# Edits to an antibody Fv against a UPF0033 domain protein

A loop phenylalanine, surrounded by antibody side chains, marks the binding site on this UPF0033 domain-containing protein from Gammaproteobacteria. Nothing was assayed; all structures and effects on binding were predicted by a model.

Target sequence: MSRTVVDTRFLLCPTPVLRLQERVNELVPGALIEVICTDPGCLYDIPAWCKLQGHQILDIRTQEHTHIILLEVGPQ

Starting Fv: VH: QVQLVESGPEMRKPGESLKISCKTSGYSFDDYYLAWVRQLPGKGLQWMGIIYPGYSEARYHPSVQGHVTMSTDSSLTTAYLQWSSLKASDTGIYYCARVSFSLFSGKIDVSWGQGTLVTVSS VL: DIQLTQSPDSLAVSLGERATINCKSSQSLLYEPVNINLLAWYQHKSGQPPKLLFFWASNRASGVSDRFSGSGSGTDFTLTIDNLQAEDVALYYCQHLWDEPYNFGQGTKLEIK

Predicted structure:
Amino acid sequence: MSRTVVDTRFLLCPTPVLRLQERVNELVPGALIEVICTDPGCLYDIPAWCKLQGHQILDIRTQEHTHIILLEVGPQ
Amino acid sequence: QVQLVESGPEMRKPGESLKISCKTSGYSFDDYYLAWVRQLPGKGLQWMGIIYPGYSEARYHPSVQGHVTMSTDSSLTTAYLQWSSLKASDTGIYYCARVSFSLFSGKIDVSWGQGTLVTVSS
Amino acid sequence: DIQLTQSPDSLAVSLGERATINCKSSQSLLYEPVNINLLAWYQHKSGQPPKLLFFWASNRASGVSDRFSGSGSGTDFTLTIDNLQAEDVALYYCQHLWDEPYNFGQGTKLEIK
Repeated sequence: MSRTVVDTRFLLCPTPVLRLQERVNELVPGALIEVICTDPGCLYDIPAWCKLQGHQILDIRTQEHTHIILLEVGPQ
Repeated sequence: QVQLVESGPEMRKPGESLKISCKTSGYSFDDYYLAWVRQLPGKGLQWMGIIYPGYSEARYHPSVQGHVTMSTDSSLTTAYLQWSSLKASDTGIYYCARVSFSLFSGKIDVSWGQGTLVTVSS
Repeated sequence: DIQLTQSPDSLAVSLGERATINCKSSQSLLYEPVNINLLAWYQHKSGQPPKLLFFWASNRASGVSDRFSGSGSGTDFTLTIDNLQAEDVALYYCQHLWDEPYNFGQGTKLEIK
């Protein structure tokens, strides 16, 4: 399964969510997305956005000051 | 407790250099954006830009791009704003702020320094 | 760049009365997928740093009196101060958080009549 990468490093909230929404609109359910962000607000906002939109968080990891969030695009 | 303590008032002549500081404490310096906002005489507040200390990544408002430099020293948990050549129009009050916004949380946090008065006159 | 225009530039209001400050954005600040307006209000008193009053247009920040209210959506926003008190004399600013640069409005000076 290939993964789409959405790089939102150095963007202040809410811009990472806006960028993620734009990319998800181009994908189908079941697609995997790896979101890269630095703003700690992403750690709250991206999971909350996923819950509202029906996407599933699969993994969250942090390396140094970078957060990497793996999600699966949900139905519709 | 989050604290931002700015350096004291400065008096300079046009053409001189200046570096002012914002010493922080009470939070993880490298993980949060720090913004600079200024108030010029007779004008409102102006967003000058932000810096992400963890990568020393700064972005500037177009009106100050090339005129000021933002930097940090993580070992001192201190942010800096500097000019290589001051103008009289730089006279104003300069605030640093730690900015933490979230789209979905009810926890919006902006912590300010007390402001640094910079006076530039001949 | 998104521009914010406040009106009026200044106003004088009697103690105990209502002050109304408007902010108009050059483009919509409404993030439609979640119905959130990306606008904040600040109070700035001489000799003090700016104080956040409202975020996302109508969400009251900690420590802000319930005499203050924020409303509006899209391109038009309002800050209302009821039962005006002497400590409310200040400059008031809207700021957008849509994208960089995060410009402030030009400010509104509030005075006691």

Numbering is sequential along each chain, and antibody residues are labelled heavy or light. Initially, heavy CDR-H1 and CDR-H2 covered target loop residues F10, L11, T38 and H65, while CDR-H3 lay against the helix bearing target D45. Each mutant was made from, and compared with, the best design so far, called the baseline.

## Heavy F101R

Heavy F101, in CDR-H3, only grazed target C13 and G41. The predicted outcome was no real change in binding. The arginine packed against target L12 and C13 and hydrogen-bonded to the C13 backbone, but losses elsewhere, including contact with target P40, may have offset this. The baseline stood.

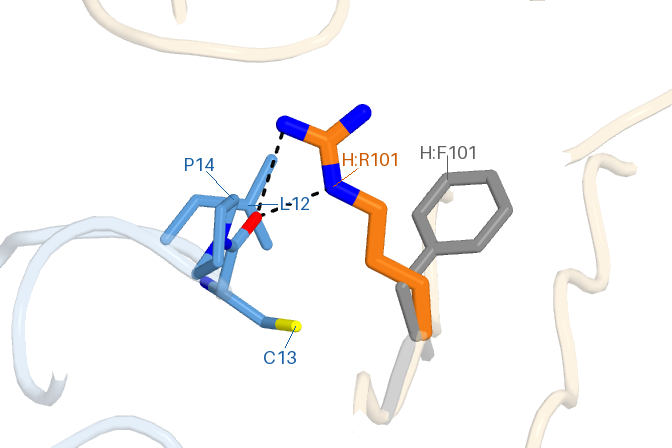
Heavy F101R, with the old side chain gray, the new one orange, and target L12, C13 and P14 blue. Dashes in these pictures mark polar contacts in a single prediction; the description keeps to bonds found in a majority of the models.

## Heavy Y33F + heavy Y55E + light I36V

Heavy Y33 hydrogen-bonded to the backbone of target F10 and L11, heavy Y55 contacted target F10, T38, H65 and T66, and light I36 had no steady contact. The mutant was predicted to bind about as tightly as the baseline and was not kept. Heavy F33 retained the tyrosine's packing and heavy E55 touched only target F10, suggesting that the lost hydrogen bonds were dispensable here.

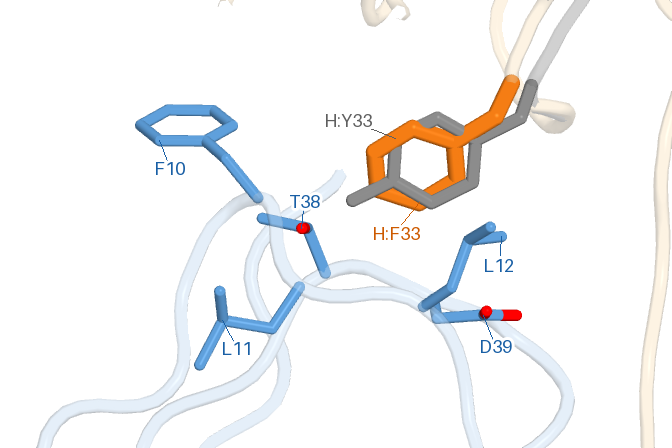
Heavy Y33F with target F10, L11, L12, T38 and D39.

## Heavy Y32F

Heavy Y32, in CDR-H1, rested on target P40. Predicted binding stayed put, as did the baseline. Phenylalanine made the same contact, so the hydroxyl probably contributed little.

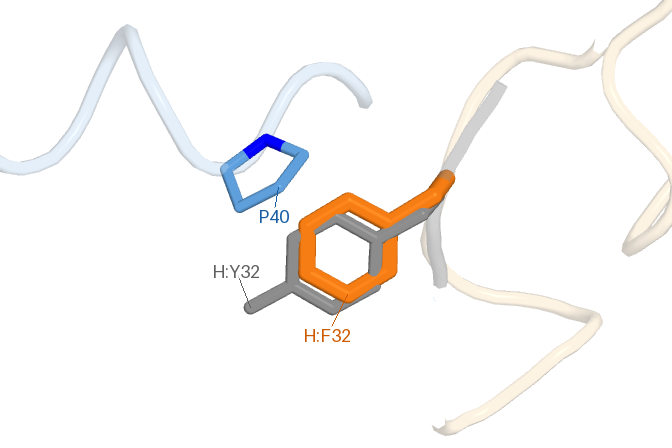
Heavy Y32F with target P40.

## Heavy F104Y

Heavy F104, in CDR-H3, packed against target Y44, D45, A48, W49 and L52, its backbone hydrogen-bonded to D45. The tyrosine form was predicted to grip less tightly and was dropped. It could not be placed reliably, but this largely nonpolar patch may accommodate a hydroxyl poorly.

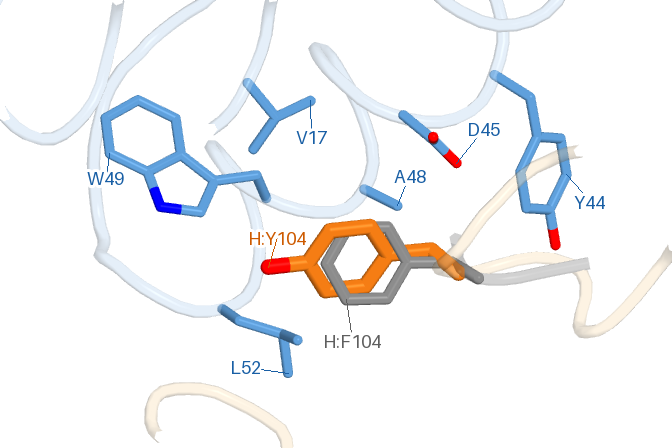
Heavy F104Y with target V17, Y44, D45, A48, W49 and L52.

## Heavy F104L

Leucine next replaced the same ring on the target's helical patch. Predicted affinity held, leaving the baseline unchanged. Leucine preserved the phenylalanine's contacts, suggesting that aromaticity was not required, although heavy R59 lost its hydrogen bond to target F10.

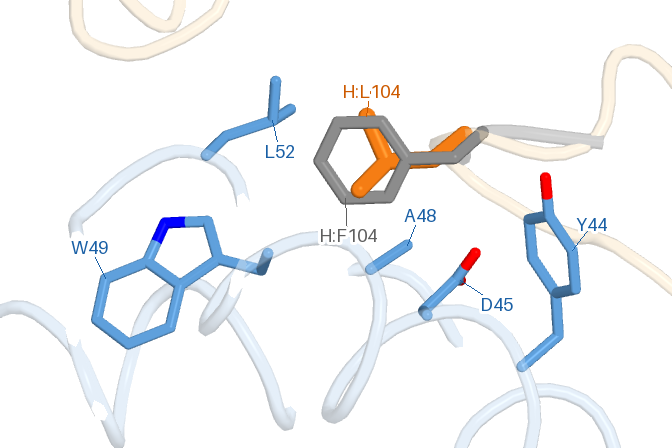
Heavy F104L with target Y44, D45, A48, W49 and L52.

## Heavy L103E

Heavy L103 lay against target P14 and V17, its backbone bonded to target D45. The outcome was a large predicted loss of binding, and the edit was discarded. No dependable pose emerged; a carboxylate would plausibly be unfavorable among nonpolar residues and near an aspartate.

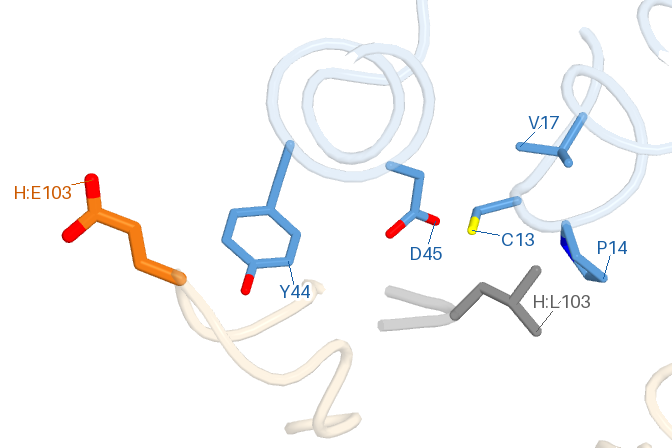
Heavy L103E laid onto the earlier design's pose, with target C13, P14, V17, Y44 and D45.

## Heavy D30I + heavy L103H

Heavy D30 touched target H65, and heavy L103 touched target P14 and V17. This mutant was predicted to bind less tightly and was set aside. Its pose was uncertain. Histidine may have been too polar for the leucine's place, but neither edit was tested alone.

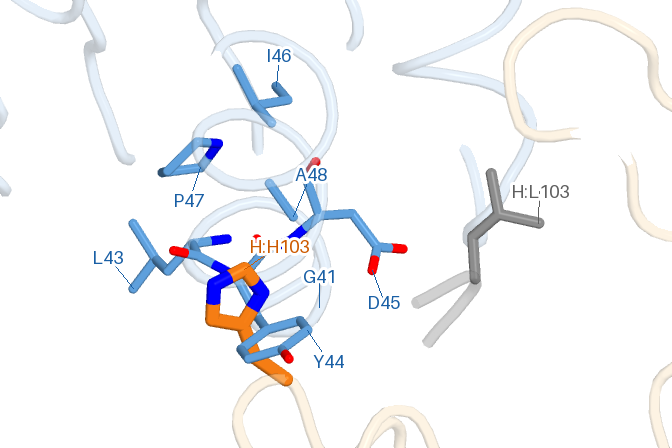
Heavy L103H laid onto the earlier design's pose, with target G41 and L43 through A48.

## Heavy Y52N + heavy F104L

Heavy Y52, in CDR-H2, packed on target F10, T38 and H65 and bonded to the backbone of the latter two; heavy F104 covered the helical patch. Predicted binding went down, and the baseline stood. The complex was not modelled reliably. Because heavy F104L alone was tolerated, loss of the heavy Y52 ring was the likelier cause.

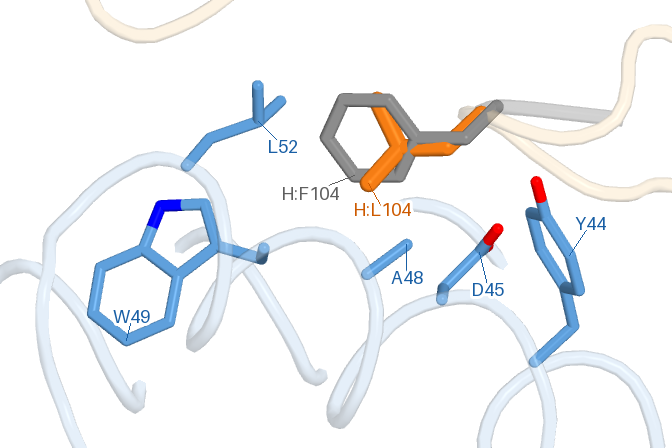
Heavy F104L with target Y44, D45, A48, W49 and L52.

## Heavy Y33F + heavy F101R + heavy S105R

Heavy Y33 packed on target F10, L11, L12 and D39, heavy F101 skimmed target C13 and G41, and heavy S105 touched target Y44. The triple mutant was predicted to grip more tightly and became the baseline. Heavy F33 kept its packing, heavy R101 bonded to the target C13 backbone, heavy R105 lay on target Y44, and light Y31 gained a hydrogen bond to target Q21. The first two edits had appeared in neutral mutants, so heavy S105R or the combination may have been responsible.

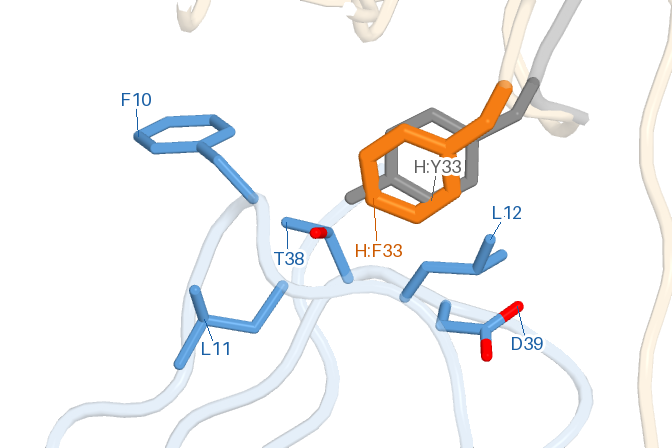
Heavy Y33F with target F10, L11, L12, T38 and D39.

## Heavy Y52L + heavy R59L + light Y31S

Heavy Y52 and R59 both packed on target F10, while light Y31 lay on target V17 and L18 and bonded to target Q21 and W49. With these edits predicted affinity fell, and none was kept. Heavy L59 still reached target F10, but heavy L52 touched only target T38, and light S31 scarcely met target L18. Removing either ring could explain the loss.

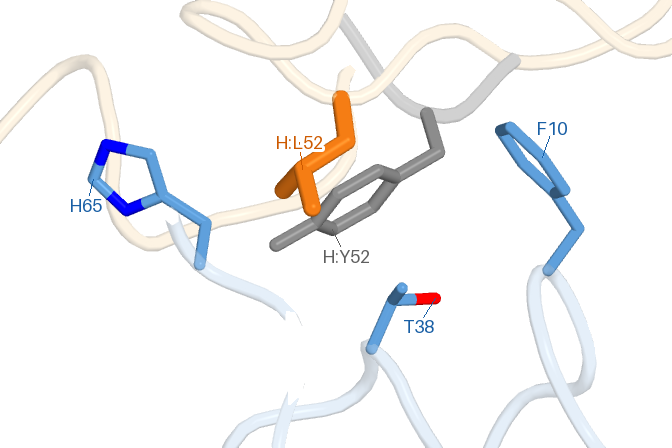
Heavy Y52L with target F10, T38 and H65.

## Heavy Y52F + light W98R

Heavy Y52 bonded to the backbone of target T38 and H65, and light W98, in CDR-L3, brushed target T15 and L18. The outcome was a predicted gain in binding, and both edits were carried forward. Heavy F52 packed on target F10, T38 and H65, heavy Y55 picked up a bond to the H65 backbone, and the light R98 backbone bonded to target T15. The ring apparently sufficed without its hydroxyl, although the gain could not be assigned to either edit.

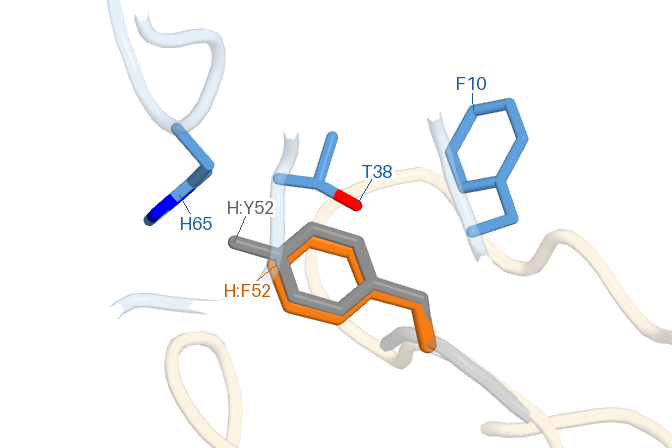
Heavy Y52F with target F10, T38 and H65.

## Heavy F104I

Heavy F104 still spanned the patch from target Y44 to L52. The isoleucine mutant was predicted to bind less tightly and was dropped. Isoleucine reached only target Y44 and A48 and lost the backbone bond to D45. Since leucine had been tolerated, branching next to the backbone probably fitted poorly.

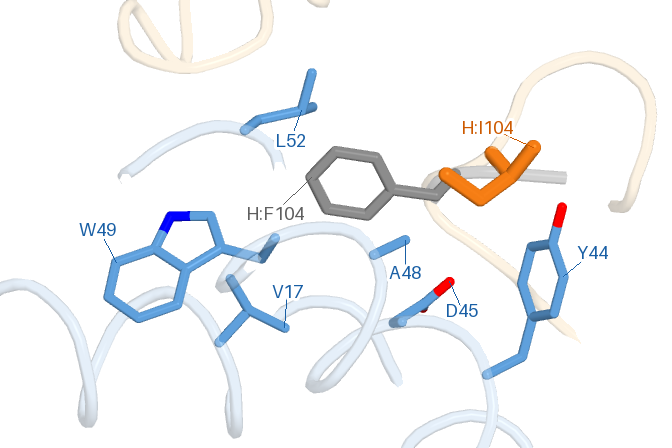
Heavy F104I with target V17, Y44, D45, A48, W49 and L52.

## Heavy D31W + heavy L103V + heavy F104L

Heavy D31 hydrogen-bonded to target H65, heavy L103 touched target P14, and heavy F104 covered the helical patch. Predicted binding went down, and the baseline stood. Heavy W31 traded the hydrogen bond for packing around target H65, heavy V103 touched target C13 and P14, and heavy L104 fell short of target L52. Heavy Y55 and light Y31 also lost hydrogen bonds, so the cost may have been distributed.

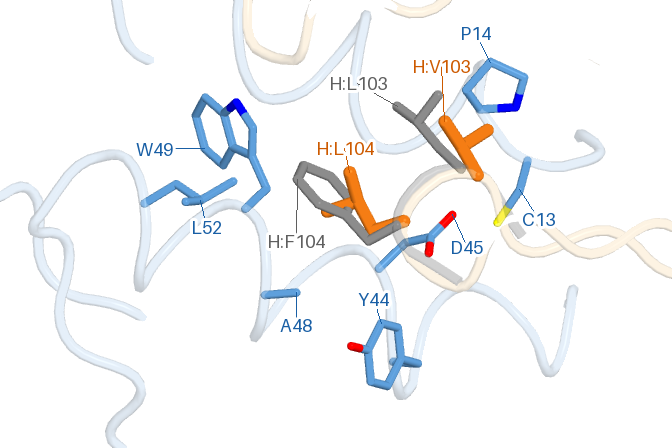
Heavy F104L and L103V with target C13, P14, Y44, D45, A48, W49 and L52.

## Light L38F

Light L38, in CDR-L1, touched target P14. The phenylalanine form was predicted to grip more tightly and became the baseline. The ring reached both target P14 and L18, and light W56 gained contact with target C13. Broader nonpolar packing apparently outweighed the loss of heavy L103's contact with target P14 and of a salt bridge between light D99 and target R19.

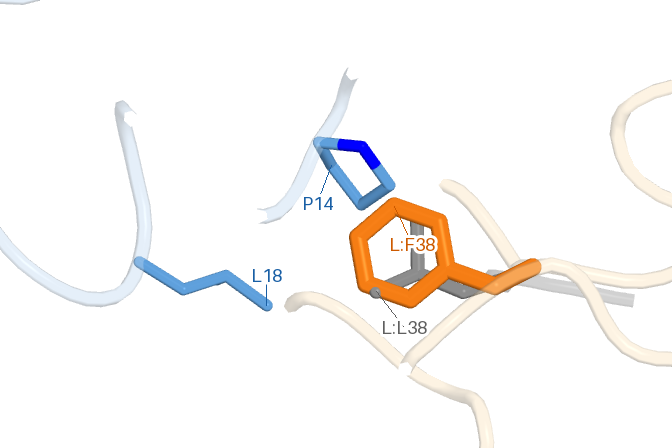
Light L38F with target P14 and L18.

## Heavy S100V

Heavy S100, in CDR-H3, had no steady target contact. With valine in its place, predicted affinity rose, and the edit was kept. Valine made no steady contact either, leaving the gain unexplained; it may have stabilized the loop.

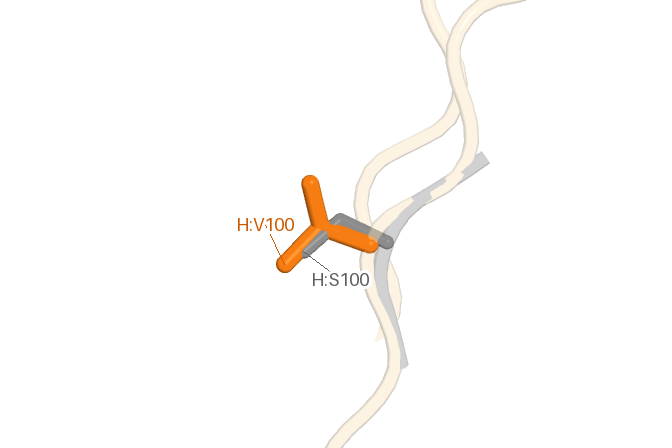
Heavy S100V, with no target residue close enough to be drawn.

## Heavy F33Y + heavy F52Y + light F38I

Heavy F33 and F52 both packed on target F10, and light F38 covered target P14 and L18. The outcome was a large predicted loss of binding, and the baseline stood. Both restored tyrosines hydrogen-bonded to the target backbone, but light I38 missed target L18, heavy I50 and L103 lost target L12 and V17, respectively, and heavy Y55 lost its bond to target H65. The new bonds evidently did not compensate, though no edit was isolated.

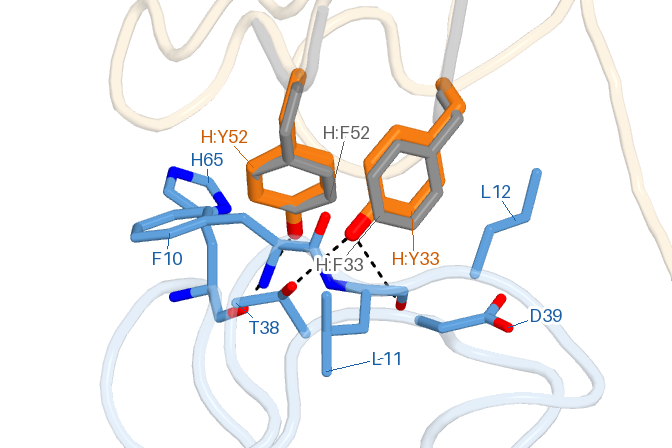
Heavy F33Y and F52Y with target F10, L11, L12, T38, D39 and H65.

## Final design and site preferences

The best design carried heavy Y33F + Y52F + S100V + F101R + S105R and light L38F + W98R. It was predicted to bind far more tightly than the starting Fv, with a confidently modelled interface.

Final Fv: VH: QVQLVESGPEMRKPGESLKISCKTSGYSFDDYFLAWVRQLPGKGLQWMGIIFPGYSEARYHPSVQGHVTMSTDSSLTTAYLQWSSLKASDTGIYYCARVVRSLFRGKIDVSWGQGTLVTVSS VL: DIQLTQSPDSLAVSLGERATINCKSSQSLLYEPVNINFLAWYQHKSGQPPKLLFFWASNRASGVSDRFSGSGSGTDFTLTIDNLQAEDVALYYCQHLRDEPYNFGQGTKLEIK

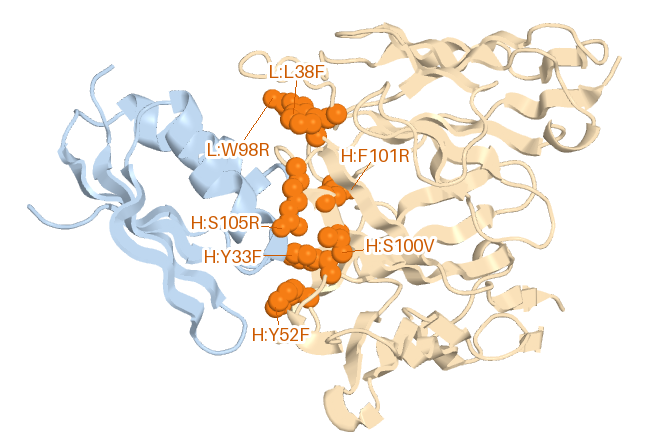
The final complex, with the target pale blue, the Fv pale orange, and side chains differing from the start as orange spheres.

The predictions favored aromatic rings at heavy 33 and 52 around target F10, with no need for hydroxyls. On the helical patch, they favored leucine at heavy 103 and phenylalanine at heavy 104, both backbones bonded to target D45; leucine was tolerated at heavy 104 as a single edit. They also favored phenylalanine at light 38 across target P14 and L18, and valine at heavy 100. Arginines at heavy 101, heavy 105 and light 98 were supported only in combinations.

The predictions argued against glutamate at heavy 103 and tyrosine or isoleucine at heavy 104. Less certainly, because other edits accompanied them, they disfavored histidine or valine at heavy 103 and removal of the rings at heavy 52, light 31 and light 38.